User: The target is Segregation and condensation protein B from Acetobacteraceae.

Target sequence: MNETQQPGLPPEDEIAAMIDVREFSLRLVEALIFARADPLSTRAIAEILGAQGGIPHDTADRDAYVTATLSALAARYAGRGVVLVEVAGGWQFRTAPDLAPRLTRVMPRPRRLARSTMETLAIIAYHQPCTRAEIEEIRGVSLSQQVLDTLLEAELIMPLGRKEVPGRPILWGTSSGFLRHFGLKDLGDLPRREELLVDVPDTAMPPDAPDEVPDPPAS

Starting minibinder: MRLTYITVDELFDLLYSDDLQADRRSYLHVILLYLFIAQVKKAAAQIDGLQLAFTVDDDDNVTFYLLDEDGNVHLRFRISDPNIAEAMRRYQRR

Computed backbone of the complex, before any changes:
């Protein structure tokens, strides 16, 4: 029997399923990722795995082996209370999404950013690169330096250079810390702005009220 | 579907709920809602008597409206998120 198959190249995860990953490799990568507080890049994992004997010496494609090891490890954690995810260009164990809200309720929470600080961060995330004046234009109020300092100390924003206008104000943008804080692979994971308002004033009415008129909340 | 009024402060409090902060997709939608809130605050600073309201449908779509005293819509924002929709439904039941 000699059947010629001709699909295109299989998807990355299908290739990974074809590779026989050794248990030692899985255990080593698991321990390595667990031991690190920050996400660990695939390249760093490959270097350590190679140095520690986690890649068989007769492996033809070492990058494919590492990818297969990560895919197999992620599959082992599917449906568990902890899952393996890619965040900010690296791999990290995190609480399963369906359990995280329950744990947040019972665990001590770190101090949350103030409302004005979160508003400013959202503006920077979606309008970067932007100057202080541009942020103030969107907010409709002045921006305190304390808000920018708080975001800088939290490693959520960084300067991206200066705008070439009089005064040469700093251009602000999000940092890699922003990606880590929000669990994003990259900025493409942000919801698209076109899901925001179509700014069409006038005439659109809310749905009809039911038999009872809702009361506004007290101020 | 019921039109329900909510203050900006009450909406902020809902966005700080443990359920929304822990779910990554909902967390991203919270970021987007912060941008909408900035627009609401800007409009409310320019026009007196604006009130924030919302509806929630069975498909987990939440639609926010910024309304004047005559019922005219000044801003509208729609988001589809099961966790935010449930939080808004819980607010409606209070």
């Amino acid at each position: 029997m000699n059947e010629t198959q001709q699909p295109g190249l299989p998807p990355e995860d299908e290739i990974a399923a074809m590779i026989d990953v050794r248990e030692f490799s899985l255990r080593l990568v698991e321990a390595l990722i667990f031991a690190r507080a920050d996400p660990l890049s695939t390249r760093a994992i490959a270097e350590i795995l190679g140095a520690q004997g986690g890649i068989p010496h007769d492996t033809a494609d070492r990058d494919a082996y590492v990818t297969a090891t990560l895919s197999a490890l992620a599959a082992r954690y599917a449906g568990r209370g902890v899952v393996l995810v890619e965040v900010a260009g690296g791999w990290q164990f995190r609480t399963a999404p369906d359990l995280a809200p329950r744990l947040t309720r019972v665990m001590p929470r770190p101090r949350r950013l103030a409302r004005s600080t979160m508003e400013t961060l959202a503006i920077i995330a979606y309008h970067q690169p932007c100057t202080r004046a541009e942020i103030e234009e969107i907010r409709g109020v002045s921006l305190s330096q304390q808000v920018l300092d708080t975001l800088l100390e939290a490693e959520l924003i960084m300067p991206l250079g200066r705008k070439e206008v009089p005064g040469r104000p700093i251009l602000w943008g999000t940092s890699s810390g922003f990606l880590r804080h929000f669990g994003l692979k990259d900025l493409g994971d942000l919801p698209r702005r076109e899901e925001l308002l179509v700014d069409v004033p006038d005439t659109a009415m809310p749905p009809d009220a039911p038999d009872e008129v809702p009361d506004p909340p007290a101020s | 579907m019921r039109l329900t009024y909510i203050t900006v402060d009450e909406l902020f409090d809902l966005l700080y709920s443990d359920d929304l902060q822990a779910d990554r997709r909902s967390y991203l939608h919270v970021i987007l809602l912060y941008l909408f809130i900035a627009q609401v605050k800007k409009a409310a600073a320019q026009i007196d008597g604006l009130q924030l309201a919302f509806t929630v449908d069975d498909d987990d779509n939440v639609t926010f409206y910024l309304l004047d005293e005559d019922g005219n819509v000044h801003l509208r924002f729609r988001i589809s998120d099961p966790n935010i929709a449930e939080a808004m439904r819980r607010y409606q039941r209070r």

Advisor: Every structure and change in binding described here is predicted rather than measured.

User: How does the binder mutant E10V+Y27M fare?

Advisor: Binder Glu10, in helix 1, makes no lasting contact, while Tyr27, in helix 3, rests against target Phe182. Predicted affinity is essentially unchanged, so the start remains the current lead. Val10 is also unengaged and Met27 still meets target Phe182, which may explain the tie.

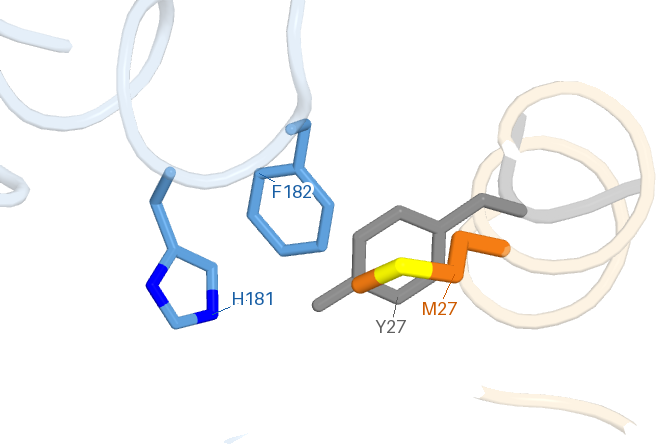
Y27M is shown with the old side chain gray, the new one orange, and target His181 and Phe182 blue. In every panel, a dashed line is a polar contact in that particular model; the text counts only contacts that most of the models share.

User: What about I31F+F77Q?

Advisor: Binder Ile31, in helix 3, touches target Ala122, Tyr126 and Phe182; Phe77, in strand 3, touches target Leu196. The predicted gain is large, and this mutant becomes the current lead. Phe31 keeps isoleucine's partners and adds target Met118, Leu121, Ala125, Phe178 and Leu190, suggesting that the ring fills a hydrophobic pocket better. Gln77 hydrogen-bonds to the backbone of target Glu194, so either swap could contribute.

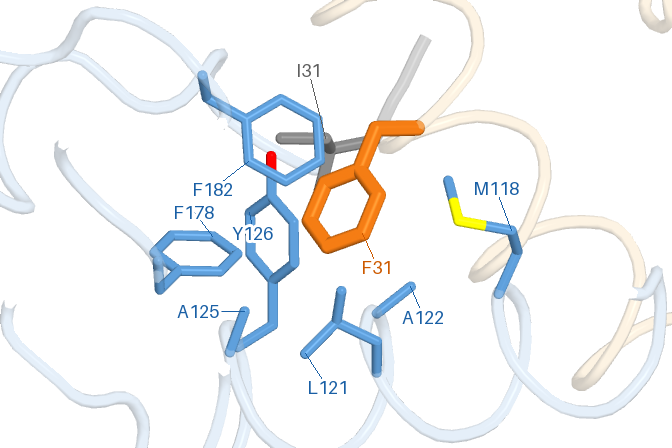
I31F is shown among target Met118, Ala122, Tyr126, Phe178 and Phe182.

User: And D18V+L32I?

Advisor: Binder Asp18, in helix 2, forms salt bridges with target Arg109 and Arg112; Leu32, in helix 3, lies against target Tyr126, Pro191 and Arg193. Predicted affinity falls sharply. Val18 offers only a backbone hydrogen bond to target Arg112, and Ile32 misses target Pro191. Lost charge pairing and poorer fit are both plausible causes.

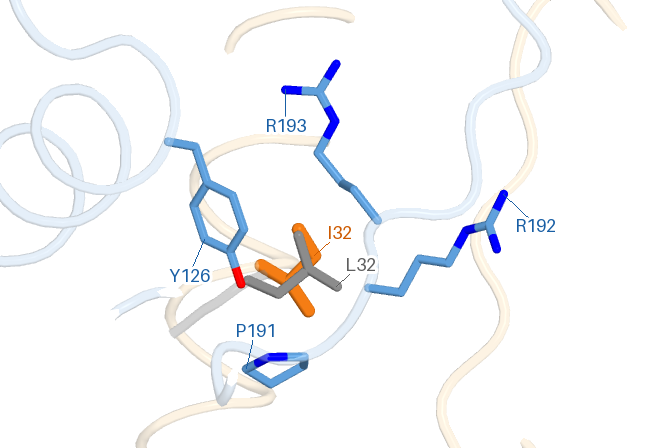
L32I appears with target Tyr126, Pro191 and Arg193.

User: What does R24M+L28F do?

Advisor: In helix 3, binder Arg24 hydrogen-bonds to the backbone of target Phe182, near the like-charged target Arg94. Binder Leu28 touches target Phe182, Leu184 and Pro191. The mutant scores far below the current lead in silico. Met24 trades the hydrogen bond for packing, and Phe28 keeps leucine's partners, but binder Phe31 loses target Leu190. The missing bond or crowding by the new ring may be responsible.

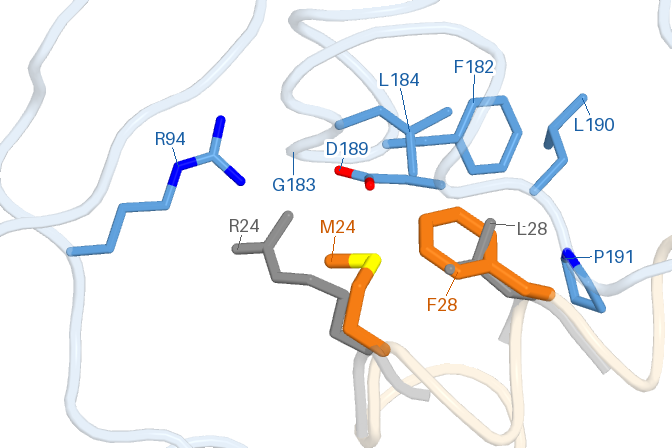
R24M+L28F is shown beside target Arg94, Phe182, Leu184 and Pro191.

User: How about L35F?

Advisor: Binder Leu35, in helix 3, sits against target Ile123 and Tyr126. Predicted affinity holds steady, and the swap is not kept. Phe35 also reaches target Ala122, His127 and Arg193; the contacts do not explain why this brings no benefit.

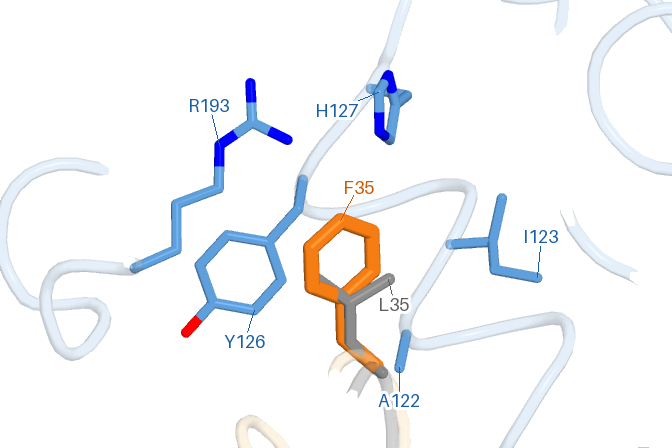
L35F appears among target Ala122, Ile123, Tyr126, His127 and Arg193.

User: What happens with Y27L?

Advisor: Binder Tyr27 now touches target Met118 and Phe182 and hydrogen-bonds to target His181. The mutant underperforms in silico. Leu27 retains only target Phe182, so tyrosine's reach and hydroxyl probably help in the current lead, where it has partners it lacks in the starting design.

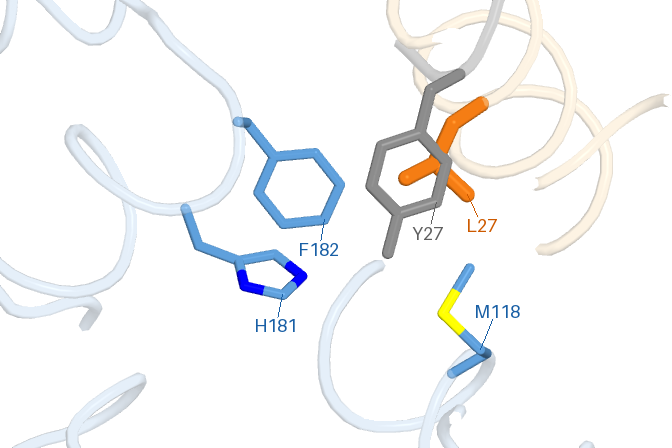
Y27L is shown with target Met118, His181 and Phe182.

User: And F12Y?

Advisor: Binder Phe12, in helix 1, leans on target Arg115. Predicted affinity rises sharply, making this the current lead. Tyr12 preserves that contact and hydrogen-bonds to target Glu119. The likely reason is that the added hydroxyl reaches a carboxylate without sacrificing ring packing. Elsewhere, binder Gln21 gains a hydrogen bond to target Arg112.

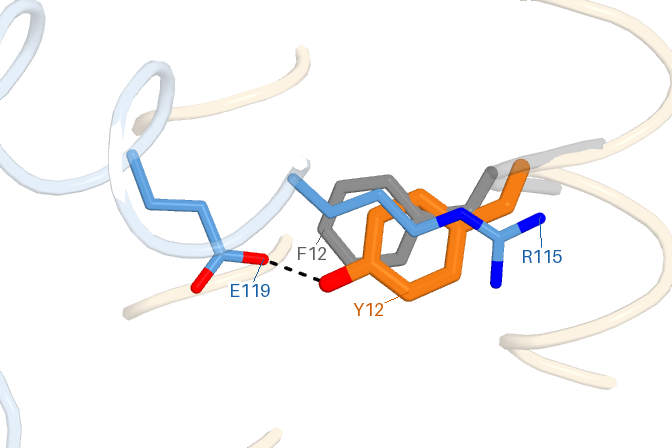
F12Y appears beside target Arg115 and Glu119.

User: What comes of L28I+V73L?

Advisor: Binder Leu28 nestles against target Phe182, Leu184 and Pro191, while Val73, in a loop, grazes target Leu197 and Thr203. The result is a predicted loss. Ile28 exchanges target Leu184 for Leu190, and Leu73 remains peripheral. Branching near the backbone may suit helical position 28 less well, though neither swap is isolated.

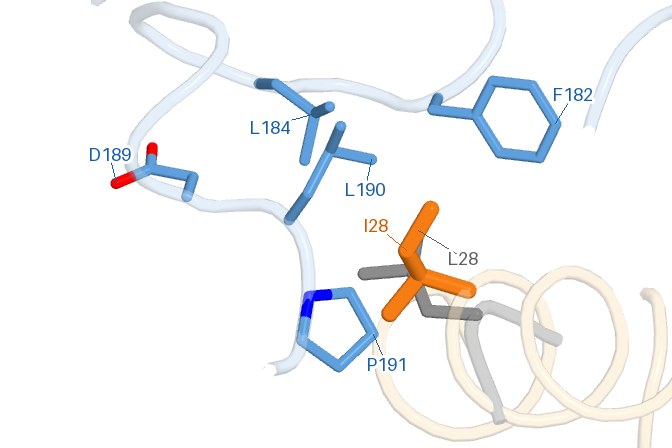
L28I is shown among target Phe182, Leu184, Leu190 and Pro191.

User: How does Y27F compare?

Advisor: Binder Tyr27 rests on target His181 and Phe182, hydrogen-bonding to the histidine. The mutant scores below the current lead in silico. Phe27 touches target Met118 and Phe182 but loses His181, suggesting that a ring without the hydroxyl is insufficient here.

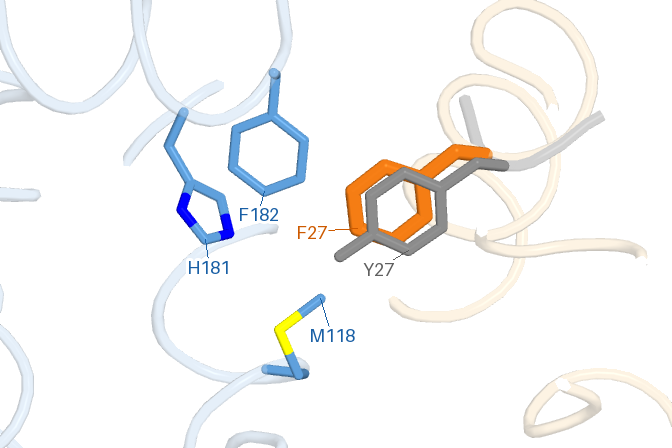
Y27F appears with target Met118, His181 and Phe182.

User: What about Y27Q+K42R?

Advisor: Binder Tyr27 engages target His181 and Phe182. Binder Lys42, in helix 3, hydrogen-bonds to the backbone of target Glu137 and touches target Arg139 and Gly140. Predicted affinity is about level, so the current lead stays. Gln27 only brushes target Phe182, while Arg42 keeps lysine's contacts, adding a salt bridge to target Glu137 and packing against target Ile138. A gain at 42 may offset a loss at 27.

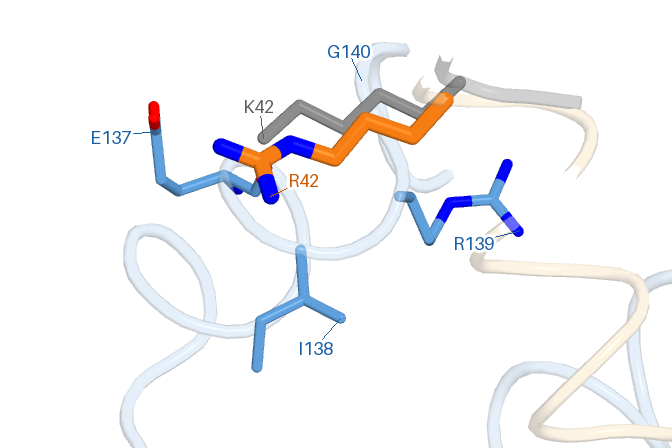
K42R is shown beside target Glu137, Ile138, Arg139 and Gly140.

User: And K42Y+N72W?

Advisor: Binder Lys42 bonds to the backbone of target Glu137, and Asn72, in a loop, touches target Pro201. A large predicted loss follows. Tyr42 stays against target Arg139 and Gly140 without the hydrogen bond, Trp72 meets target Pro217 instead, and the binder shifts position. The lost bond or the added bulk could be the cause.

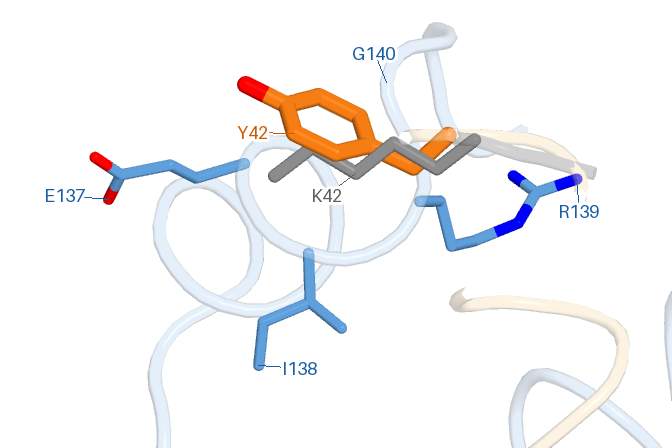
K42Y appears with target Glu137, Ile138, Arg139 and Gly140.

User: What does D19W do?

Advisor: Binder Asp19, in helix 2, forms a salt bridge with target Arg105. Predicted affinity falls. Trp19 finds no stable partner, so the swap seems to give up a useful charge pair for nothing.

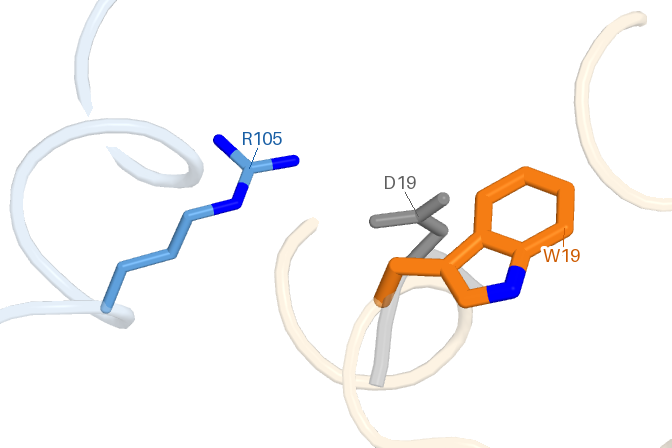
D19W is shown with target Arg105.

User: How does D18W+Y27M fare?

Advisor: Binder Asp18 pairs with target Arg109 and Arg112, and Tyr27 contacts target His181 and Phe182. This mutant underperforms the current lead in silico. Trp18 lies against target Thr104, Arg105 and Arg109, while Met27 keeps only target Phe182. Packing apparently fails to replace the polar interactions lost across the two positions.

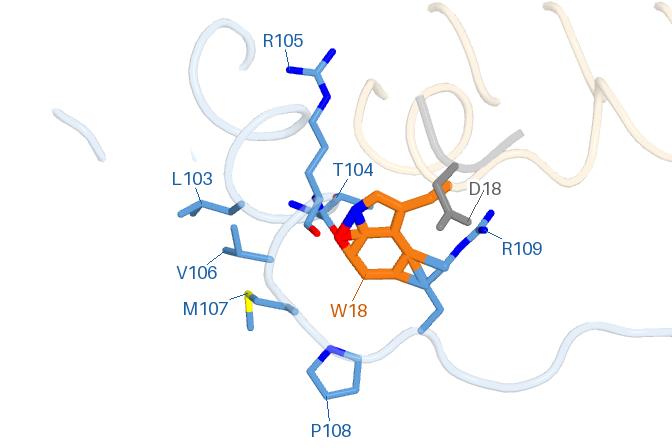
D18W appears near target Thr104, Arg105 and Arg109.

User: What about K42Y+R76K?

Advisor: Binder Lys42 contacts target Glu137, Arg139 and Gly140; Arg76, in strand 3, forms a salt bridge with target Glu194. The pair brings a predicted loss. Tyr42 touches only target Gly140, and Lys76 drops the bridge to rest on target Leu197. Both Tyr42 mutants lack the backbone hydrogen bond, which hints that it matters, although each carries another swap.

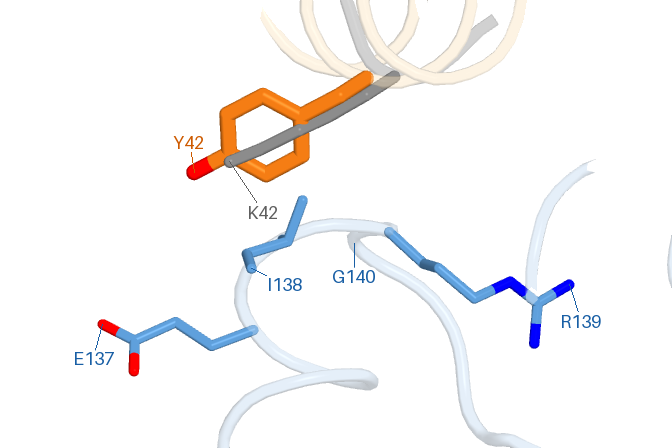
K42Y is shown alongside target Glu137, Arg139 and Gly140.

User: And A45D+Q77Y?

Advisor: Binder Ala45, in helix 3, has no consistent partner, while Gln77 hydrogen-bonds to the backbone of target Glu194. Predicted affinity falls steeply. Asp45 skims target Gly140, Tyr77 hardly reaches target Leu197, and the binder settles differently, with its Phe31 losing target Leu190. The missing hydrogen bond or the new charge may drive that movement.

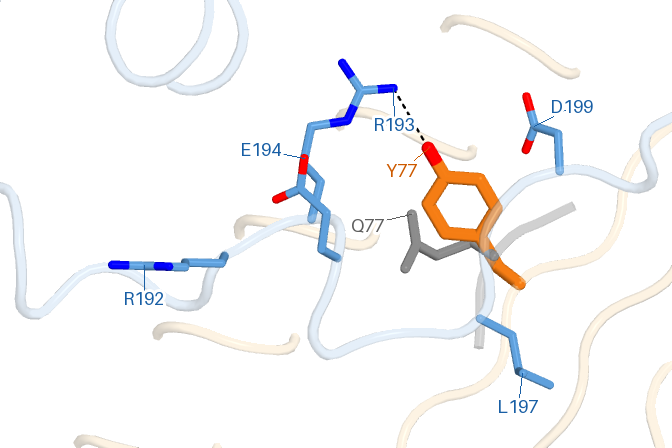
Q77Y appears with target Arg193, Glu194 and Leu197.

User: What happens with Y34N?

Advisor: Binder Tyr34, in helix 3, lies across target Arg115, Met118 and Glu119. The mutant roughly ties in silico and is not kept. Asn34 still touches target Met118 and Glu119, so the ring appears dispensable.

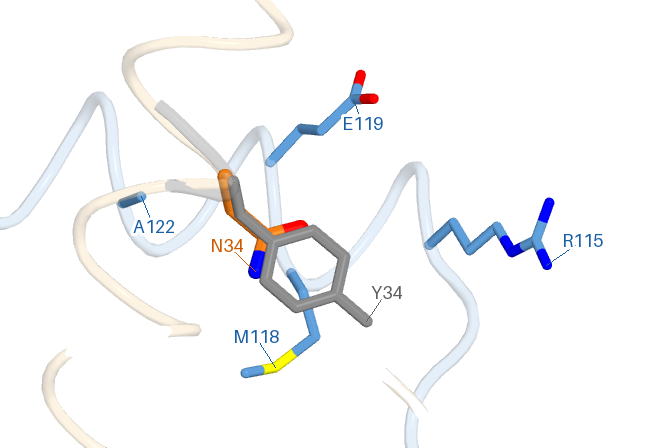
Y34N is shown beside target Arg115, Met118 and Glu119.

User: Which design is best overall, and what does this target want?

Advisor: The design carrying F12Y+I31F+F77Q ranks best and far outperforms the start in silico.

Its sequence: MRLTYITVDELYDLLYSDDLQADRRSYLHVFLLYLFIAQVKKAAAQIDGLQLAFTVDDDDNVTFYLLDEDGNVHLRQRISDPNIAEAMRRYQRR

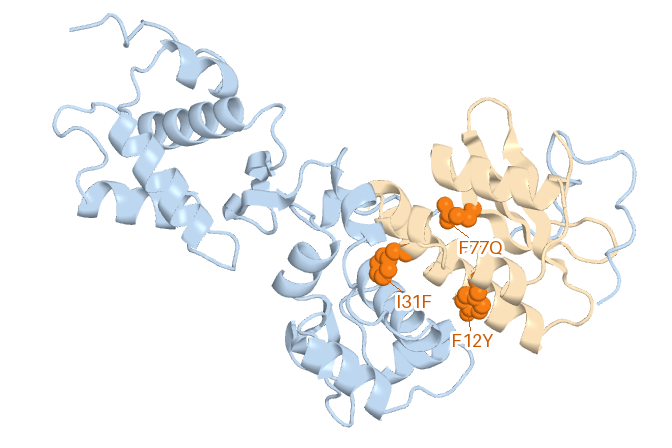
The final complex shows the target in pale blue, the binder in pale orange and the swapped side chains as orange spheres.

The predictions favor a hydrophobic face on binder helix 3, with Phe31 in the pocket around target Ala122, Tyr126 and Phe182, flanked by leucines at 28 and 32. Around it, they favor hydrogen-bonding side chains: binder Tyr12 for target Glu119, Tyr27 for target His181, Gln77 for the backbone of target Glu194, and lysine or arginine at 42 for the backbone of target Glu137. Binder aspartates at 18 and 19 complement target Arg105, Arg109 and Arg112. Single swaps support the choices at 12, 19 and 27; the others rest on paired swaps.

Binder positions 34 and 35 appear more tolerant, accepting asparagine and phenylalanine respectively. The predictions argue against replacing those aspartates with hydrophobic residues, reshaping the leucines at 28 and 32, or trading the hydrogen bonds at 24, 42 and 77 for packing alone.